The nanobody covered a mostly helical patch on a Tox-REase-2 domain-containing protein from Thiotrichaceae. Acidic and basic side chains lined one side of this surface and a basic cluster the other, with aliphatic and aromatic residues between them. Every structure and binding change described here came from a computational model judging predicted interfaces, and none was measured.

Target sequence: MVVIIHAWLKTHTYMKKTVTEWASQFERRGTPSHSPNYQYQIKFAGTQEILVQGGGEKIWADGIRVKDGFLLECKFIIKADRSPFIEGSQIPDFIREKIVNRVADEFFRYAAVINDPNTPINALEVIINESSAAPFFQKLLRRYRIPGRVVVL

Starting nanobody, numbered sequentially rather than by an antibody scheme: QVQLVESGGGLVQAGGSLRLACIASGRTLILPTMAWFRQAPGKEREFVAAISLIEGTTYYGESVKGRFTISRDNAKNTVYLQMNRLKPEDTAVYFCAAAKKYLSRVGKAELYDFWGQGTQVTVSS

Predicted complex (target, then binder):
Amino acid sequence: MVVIIHAWLKTHTYMKKTVTEWASQFERRGTPSHSPNYQYQIKFAGTQEILVQGGGEKIWADGIRVKDGFLLECKFIIKADRSPFIEGSQIPDFIREKIVNRVADEFFRYAAVINDPNTPINALEVIINESSAAPFFQKLLRRYRIPGRVVVL
Amino acid sequence: QVQLVESGGGLVQAGGSLRLACIASGRTLILPTMAWFRQAPGKEREFVAAISLIEGTTYYGESVKGRFTISRDNAKNTVYLQMNRLKPEDTAVYFCAAAKKYLSRVGKAELYDFWGQGTQVTVSS
Repeated sequence: MVVIIHAWLKTHTYMKKTVTEWASQFERRGTPSHSPNYQYQIKFAGTQEILVQGGGEKIWADGIRVKDGFLLECKFIIKADRSPFIEGSQIPDFIREKIVNRVADEFFRYAAVINDPNTPINALEVIINESSAAPFFQKLLRRYRIPGRVVVL
Repeated sequence: QVQLVESGGGLVQAGGSLRLACIASGRTLILPTMAWFRQAPGKEREFVAAISLIEGTTYYGESVKGRFTISRDNAKNTVYLQMNRLKPEDTAVYFCAAAKKYLSRVGKAELYDFWGQGTQVTVSS
């Protein structure tokens, strides 16, 4: 009985990679540094993006935090009154549709990666600079069933 | 695939109220936009109301503003149409529609990918 339980625990431990081991298999690219949105990303998500894969999808994450197994996604909002992420903002319909659909596709892909039982990732942290956009991203996390949180920094 | 099932249609006297429901079922597809359209005999399909299931923004056709309210279940992929102060000209088959993509131009029927069978609403004088 004890030997059987030990064997089961050992099998499950062996099949599960650490965040560091899992991440080491994926392509990385340097984050540009010359625009305000990339400078924000570098400050809060690090200097490299990582092409993570799981659940049949792949996505360039803005960063990864190994300590707690979080993927990091930064959204820098230059003008709140023209942001597609803020209700009632002054943005052309065509542009809002394009951006919101791109972000929705990103969240679909994050959901696939994070909810894959074979990945050691626990959650998505959405890092934004504008608190009025937080409801939009909180609703996306809920809608796509992504474990995670929105932080305003 | 996504299946849309409407309910709540029926016969009601003018001035009355009805509540329509549309339940979207399907595996893992997330539907960012859902809408109601209606079609009366001999008329073109008319936009009634839409809601973004991402941010909750609502949209209404001119003929129903102030009388109809579209809302959603917090659980997702289910929308309701509360129809108040109904008039005989509201008589139509009401269709639920859903798009695979977020739409701002919500009144364009051709942008919707999935359609229900429709439910009859009849408003008697």

At the outset, CDR3 lay along the target helix running from Asp93 to Asn101, while CDR1 and CDR2 met the stretch from Phe136 to Tyr144.

The first mutant was Lys101→Asn in CDR3, where the lysine had rested against the target's Asn101. The prediction was a regression from the starting design. No reliable pose emerged, though a shorter side chain may have lacked the reach for that contact.

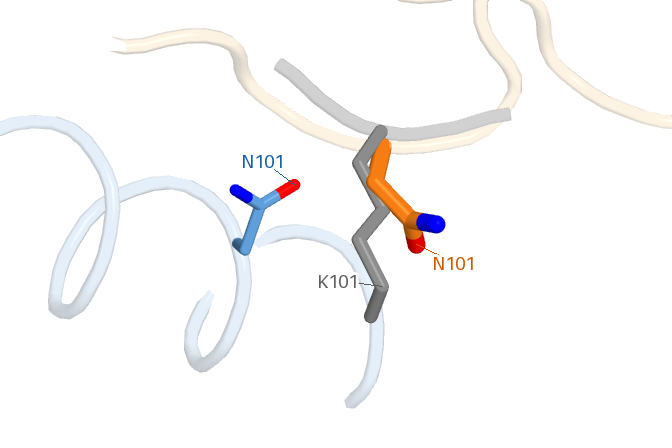
Lys101→Asn overlaid on the earlier pose beside target Asn101, with the old side chain gray, the new one orange and the target blue. Each close-up shows one of several predicted models, with close polar atoms joined by dashes; the text counts only contacts that most of the models share.

Tyr102→Trp enlarged a CDR3 ring that lay against target Arg96, Glu97 and Val100, at a residue with a backbone hydrogen bond to target Asn101. The binder was predicted to hold the target less firmly. It could not be placed with confidence, perhaps because the indole was too bulky for the site.

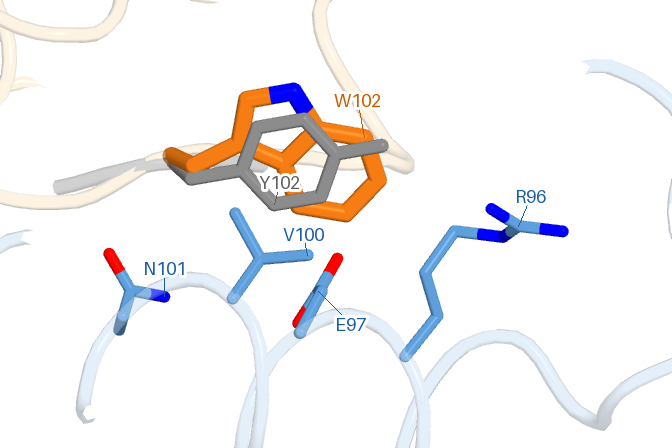
Tyr102→Trp with target Arg96, Glu97, Val100 and Asn101.

Ile30→Trp/Lys101→Tyr/Tyr102→Ser altered both those CDR3 positions and a CDR1 isoleucine that touched target Arg143 and Tyr144. Together the changes were predicted to be detrimental to binding. With no dependable pose, none could be singled out.

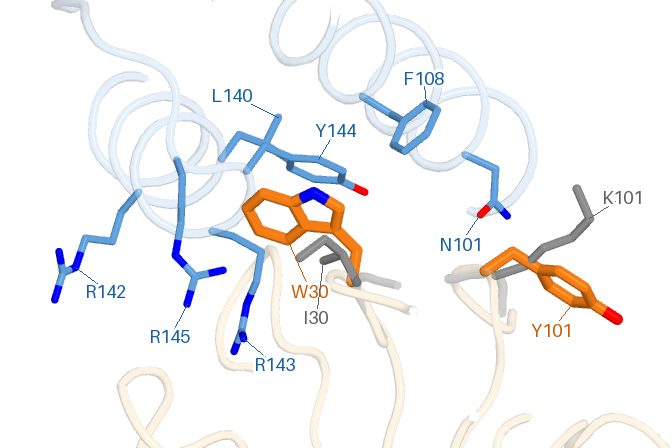
Ile30→Trp and Lys101→Tyr overlaid on the earlier pose, near target Asn101, Phe108, Arg143 and Tyr144.

Arg105→Phe replaced a CDR3 residue that made a salt bridge and a backbone hydrogen bond to target Glu97. In the model, this reduced affinity. The pose was uncertain, but a phenyl ring cannot pair with a carboxylate as arginine does, which may have mattered.

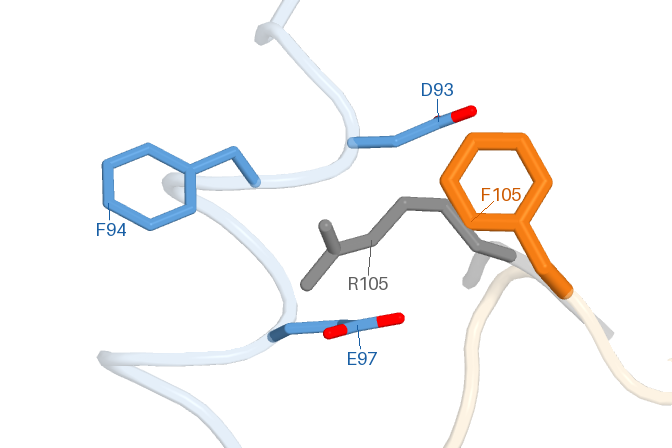
Arg105→Phe with target Asp93, Phe94 and Glu97.

Leu103→Glu changed a CDR3 residue that only grazed target Glu97. The computed result was a step back, without a settled pose. Repulsion between the two acids was a plausible cause.

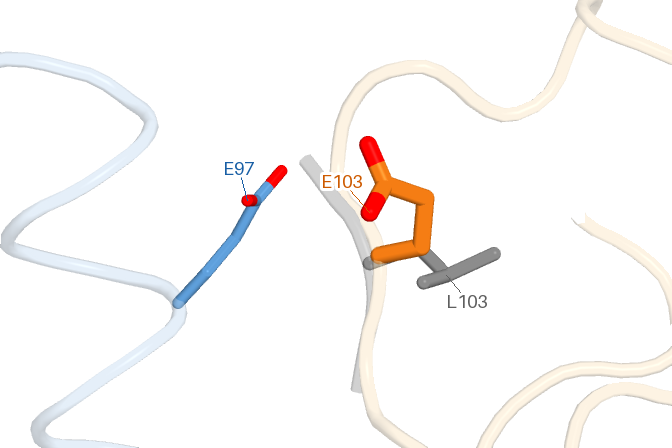
Leu103→Glu beside target Glu97.

Leu31→Val shortened a CDR1 residue that had no consistent contact with the target. The binder was predicted to hold on more firmly, and this became the working design. Val31 made a backbone hydrogen bond to target Arg143, so the β-branched side chain probably helped by positioning the main chain.

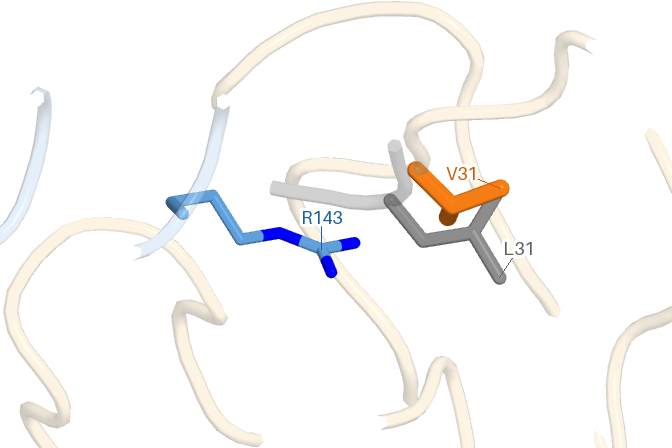
Leu31→Val beside target Arg143.

Next came Glu55→Tyr/Lys101→Thr/Ser104→Lys. Glu55 in CDR2 had a backbone hydrogen bond to target Lys139, Lys101 touched target Asn101, and Ser104 in CDR3 sat against target Asp93 and Glu97, with a backbone hydrogen bond to the latter. The combination was predicted to be strongly detrimental. It gave no trustworthy pose, and the separate effects could not be untangled.

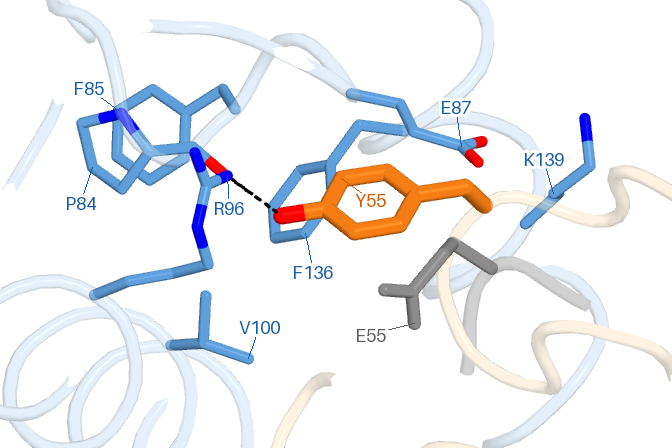
Glu55→Tyr with target residues including Arg96, Phe136 and Lys139.

Pro32→Asn changed another CDR1 residue with no stable partner on the target. Modelled affinity rose greatly, and the change was kept. Asn32 hydrogen-bonded to target Tyr144, binder Ile30 reached target Phe108, and binder Glu55 met target Phe136. Target Glu97 gained a hydrogen bond from binder Ser104 but lost its salt bridge and backbone bond with binder Arg105. The amide supplied a polar partner for the tyrosine, and removing the proline may also have let the loops resettle.

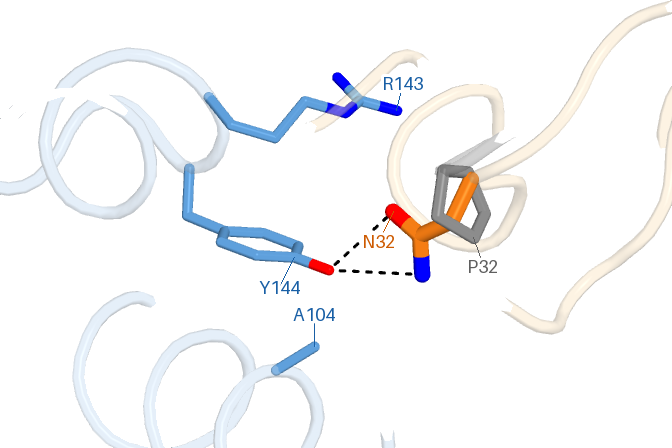
Pro32→Asn with target Ala104, Arg143 and Tyr144.

Val31→Glu/Lys101→Phe/Arg105→His replaced the valine bonded through backbone to target Arg143, the lysine against target Asn101, and an arginine that now only brushed target Glu97. The prediction was a large regression from the working design. No convincing pose remained to show which change was responsible.

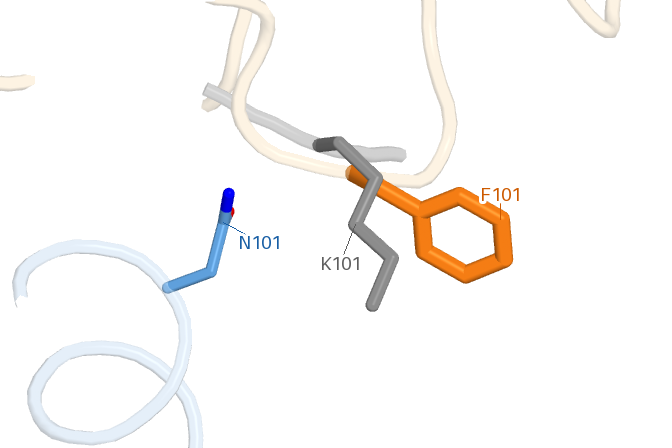
Lys101→Phe overlaid on the earlier pose beside target Asn101.

Ile54→Val trimmed a CDR2 side chain that leaned on target Leu140. The modelled binder held the target less firmly. Valine touched both Leu140 and Phe136 of the target, so the contacts did not explain the loss.

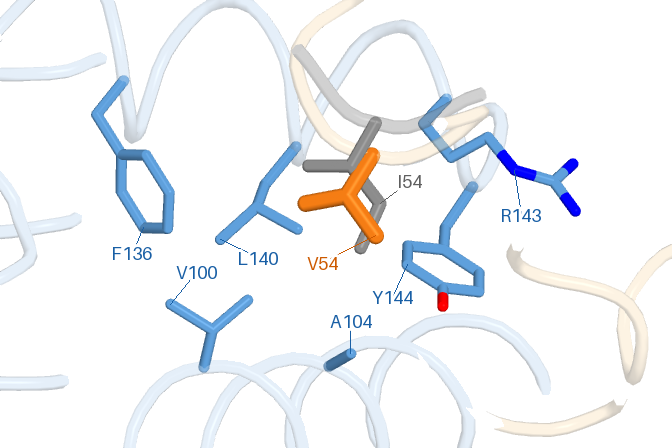
Ile54→Val with target residues including Val100, Phe136 and Leu140.

Arg27→Asn removed a CDR1 charge from a residue in glancing contact with target Phe108. It was predicted to be about neutral for binding and was not kept. The asparagine found no lasting partner, suggesting that this peripheral position contributed little.

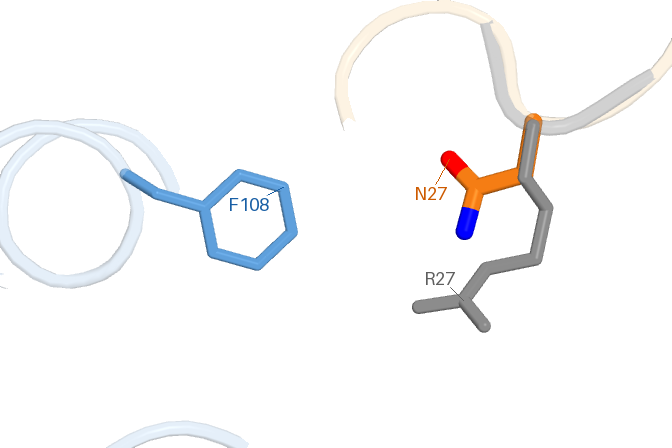
Arg27→Asn beside target Phe108.

Glu55→Gln neutralized the residue that lay against target Phe136 and made a backbone hydrogen bond to target Lys139. Computed affinity fell. Both contacts survived, which pointed to the negative charge as useful near the target's Arg96 and Lys139.

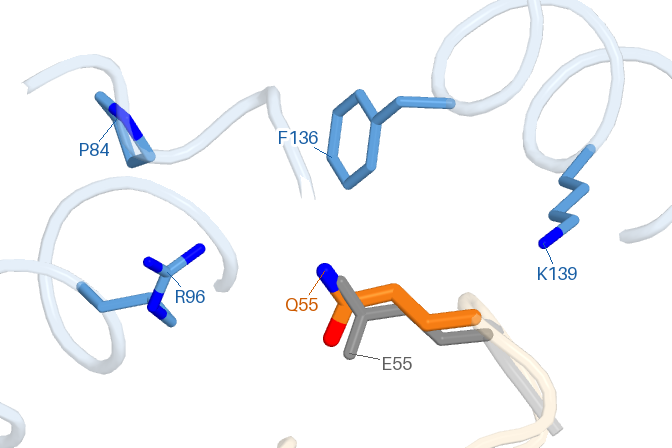
Glu55→Gln with target Pro84, Arg96, Phe136 and Lys139.

Tyr102→Phe took the hydroxyl off the ring lying on target Arg96, Glu97 and Val100. This was a predicted improvement and joined the working design. Phe102 kept its contacts with Glu97 and Val100 and the backbone bond to target Asn101, but left Arg96, which now formed a salt bridge with binder Glu55. Losing the hydroxyl may have freed the arginine for that pairing.

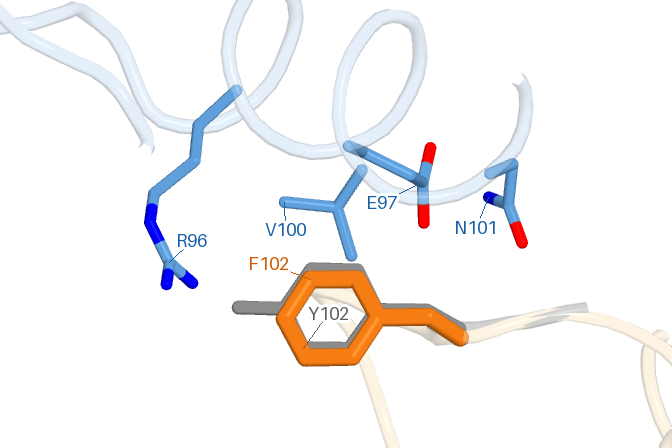
Tyr102→Phe with target Arg96, Glu97, Val100 and Asn101.

Thr28→Val swapped a hydroxyl for a methyl at a CDR1 residue with a backbone hydrogen bond to target Arg143. The binder was expected to hold the target about as firmly, and the working design stayed as it was. The bond persisted, presumably because it did not need the hydroxyl.

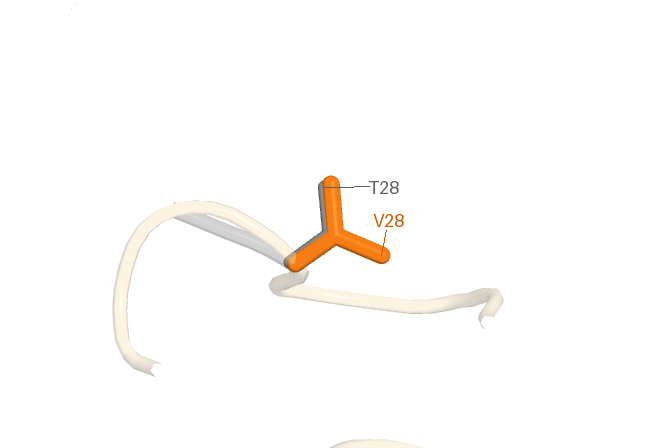
Thr28→Val, with no target residue near enough to be drawn.

Ser52→Glu/Gly56→Asp/Phe102→Thr put acids at two CDR2 positions without regular target contacts and removed the ring from target Glu97 and Val100. The set was predicted to be very harmful to binding. Neither acid found a partner, while Thr102 kept the backbone bond to target Asn101 and added another hydrogen bond there, but lost the ring's packing. Binder Glu55 lost its salt bridge, binder Ser104 stopped packing against Glu97, and framework Arg72 came near the like-charged target Arg143. Loss of the ring was a plausible contributor, though the acids could not be excluded.

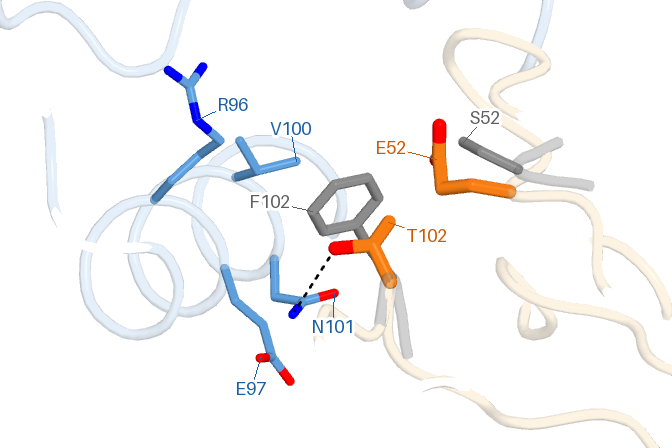
Phe102→Thr and Ser52→Glu with target Arg96, Glu97, Val100 and Asn101.

Leu29→Phe enlarged a CDR1 side chain that rested on target Phe108. Modelled affinity dropped sharply. Phe29 made a backbone hydrogen bond to target Arg143, but neither it nor binder Ile30 now packed against Phe108. The rigid ring probably fitted poorly and shifted the loop.

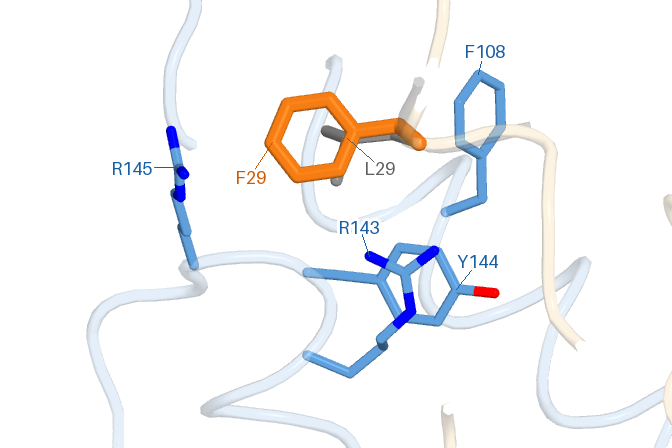
Leu29→Phe with target Phe108, Arg143, Tyr144 and Arg145.

Glu55→Asp shortened the acid that paired with target Arg96 and also contacted target Phe136 and Lys139. The prediction was a regression. Asp55 only skimmed Lys139, although binder Ile54 picked up Phe136. Charge apparently was not enough without glutamate's reach.

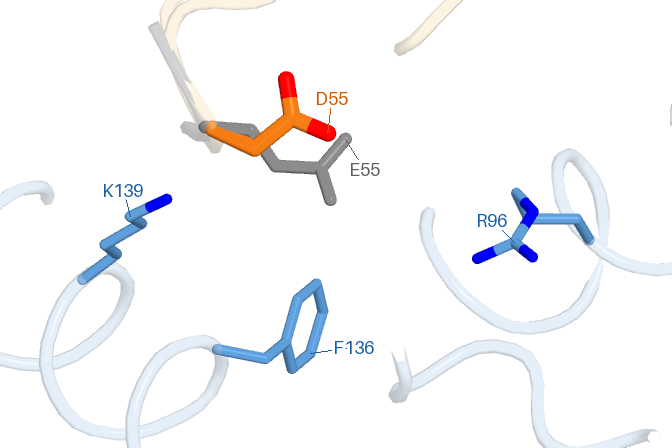
Glu55→Asp with target Arg96, Phe136 and Lys139.

Thr28→Val/Val31→Ile/Ala99→Ser changed two CDR1 residues with backbone hydrogen bonds to target Arg143, and a CDR3 alanine with no persistent target contact. The binder was predicted to hold the target more firmly, and all three changes were kept. Both backbone bonds remained, Ser99 found no steady partner, and binder Leu29 gained packing against target Arg145. Since Thr28→Val alone had been about neutral, the gain probably involved one or both of the other changes, perhaps through a small adjustment of the loops.

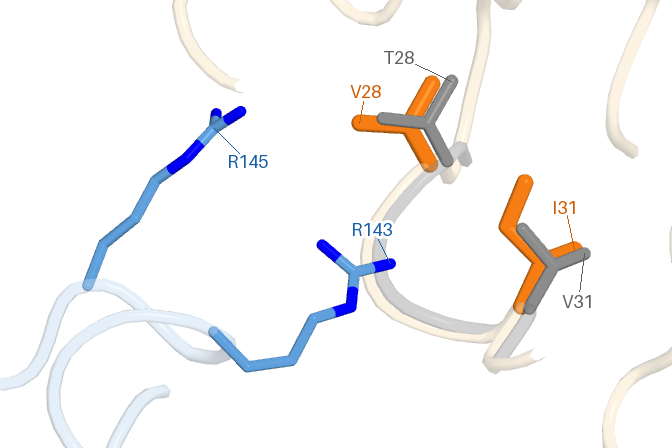
Thr28→Val and Val31→Ile with target Arg143 and Arg145.

That mutant was the best design of the run, with predicted binding far better than at the start and a confidently modelled interface. It carried Thr28→Val/Leu31→Ile/Pro32→Asn/Ala99→Ser/Tyr102→Phe.

Final sequence: QVQLVESGGGLVQAGGSLRLACIASGRVLIINTMAWFRQAPGKEREFVAAISLIEGTTYYGESVKGRFTISRDNAKNTVYLQMNRLKPEDTAVYFCAASKKFLSRVGKAELYDFWGQGTQVTVSS

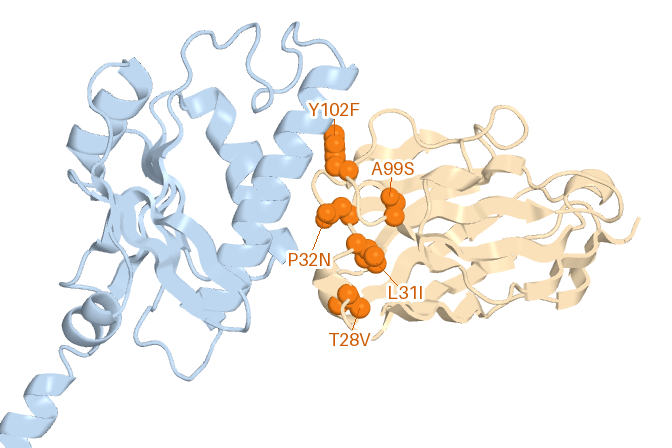
The final complex, with the target pale blue, the binder pale orange and the side chains that differ from the start as orange spheres.

Taken together, the predictions favored a CDR1 fitted closely to the target's Phe108 and its Arg143 to Arg145 segment. That meant backbone hydrogen bonds to Arg143 from binder positions 28 and 31, a β-branched hydrophobic residue at 31, aliphatic side chains at 29 and 30 against Phe108, and asparagine at 32 to bond with target Tyr144. Framework Asn74 and Asn77 added hydrogen bonds to Arg145.

In CDR2, the favored design had Leu53 on target Arg143, isoleucine at 54 on target Leu140, and glutamate at 55, with both the charge and the length to pair with target Arg96. In CDR3, it had phenylalanine at 102 over target Glu97 and Val100, flanked by Lys101 against target Asn101 and the small Ser104 against target Asp93 and Glu97.

The predictions disfavored phenylalanine at binder position 29, tryptophan at 102, valine at 54, a neutral or shorter side chain at 55, and glutamate at 103. Phenylalanine at 105 also fared worse, tested while the arginine there still made its salt bridge, as did every mutant that replaced Lys101, although only asparagine was tried there alone.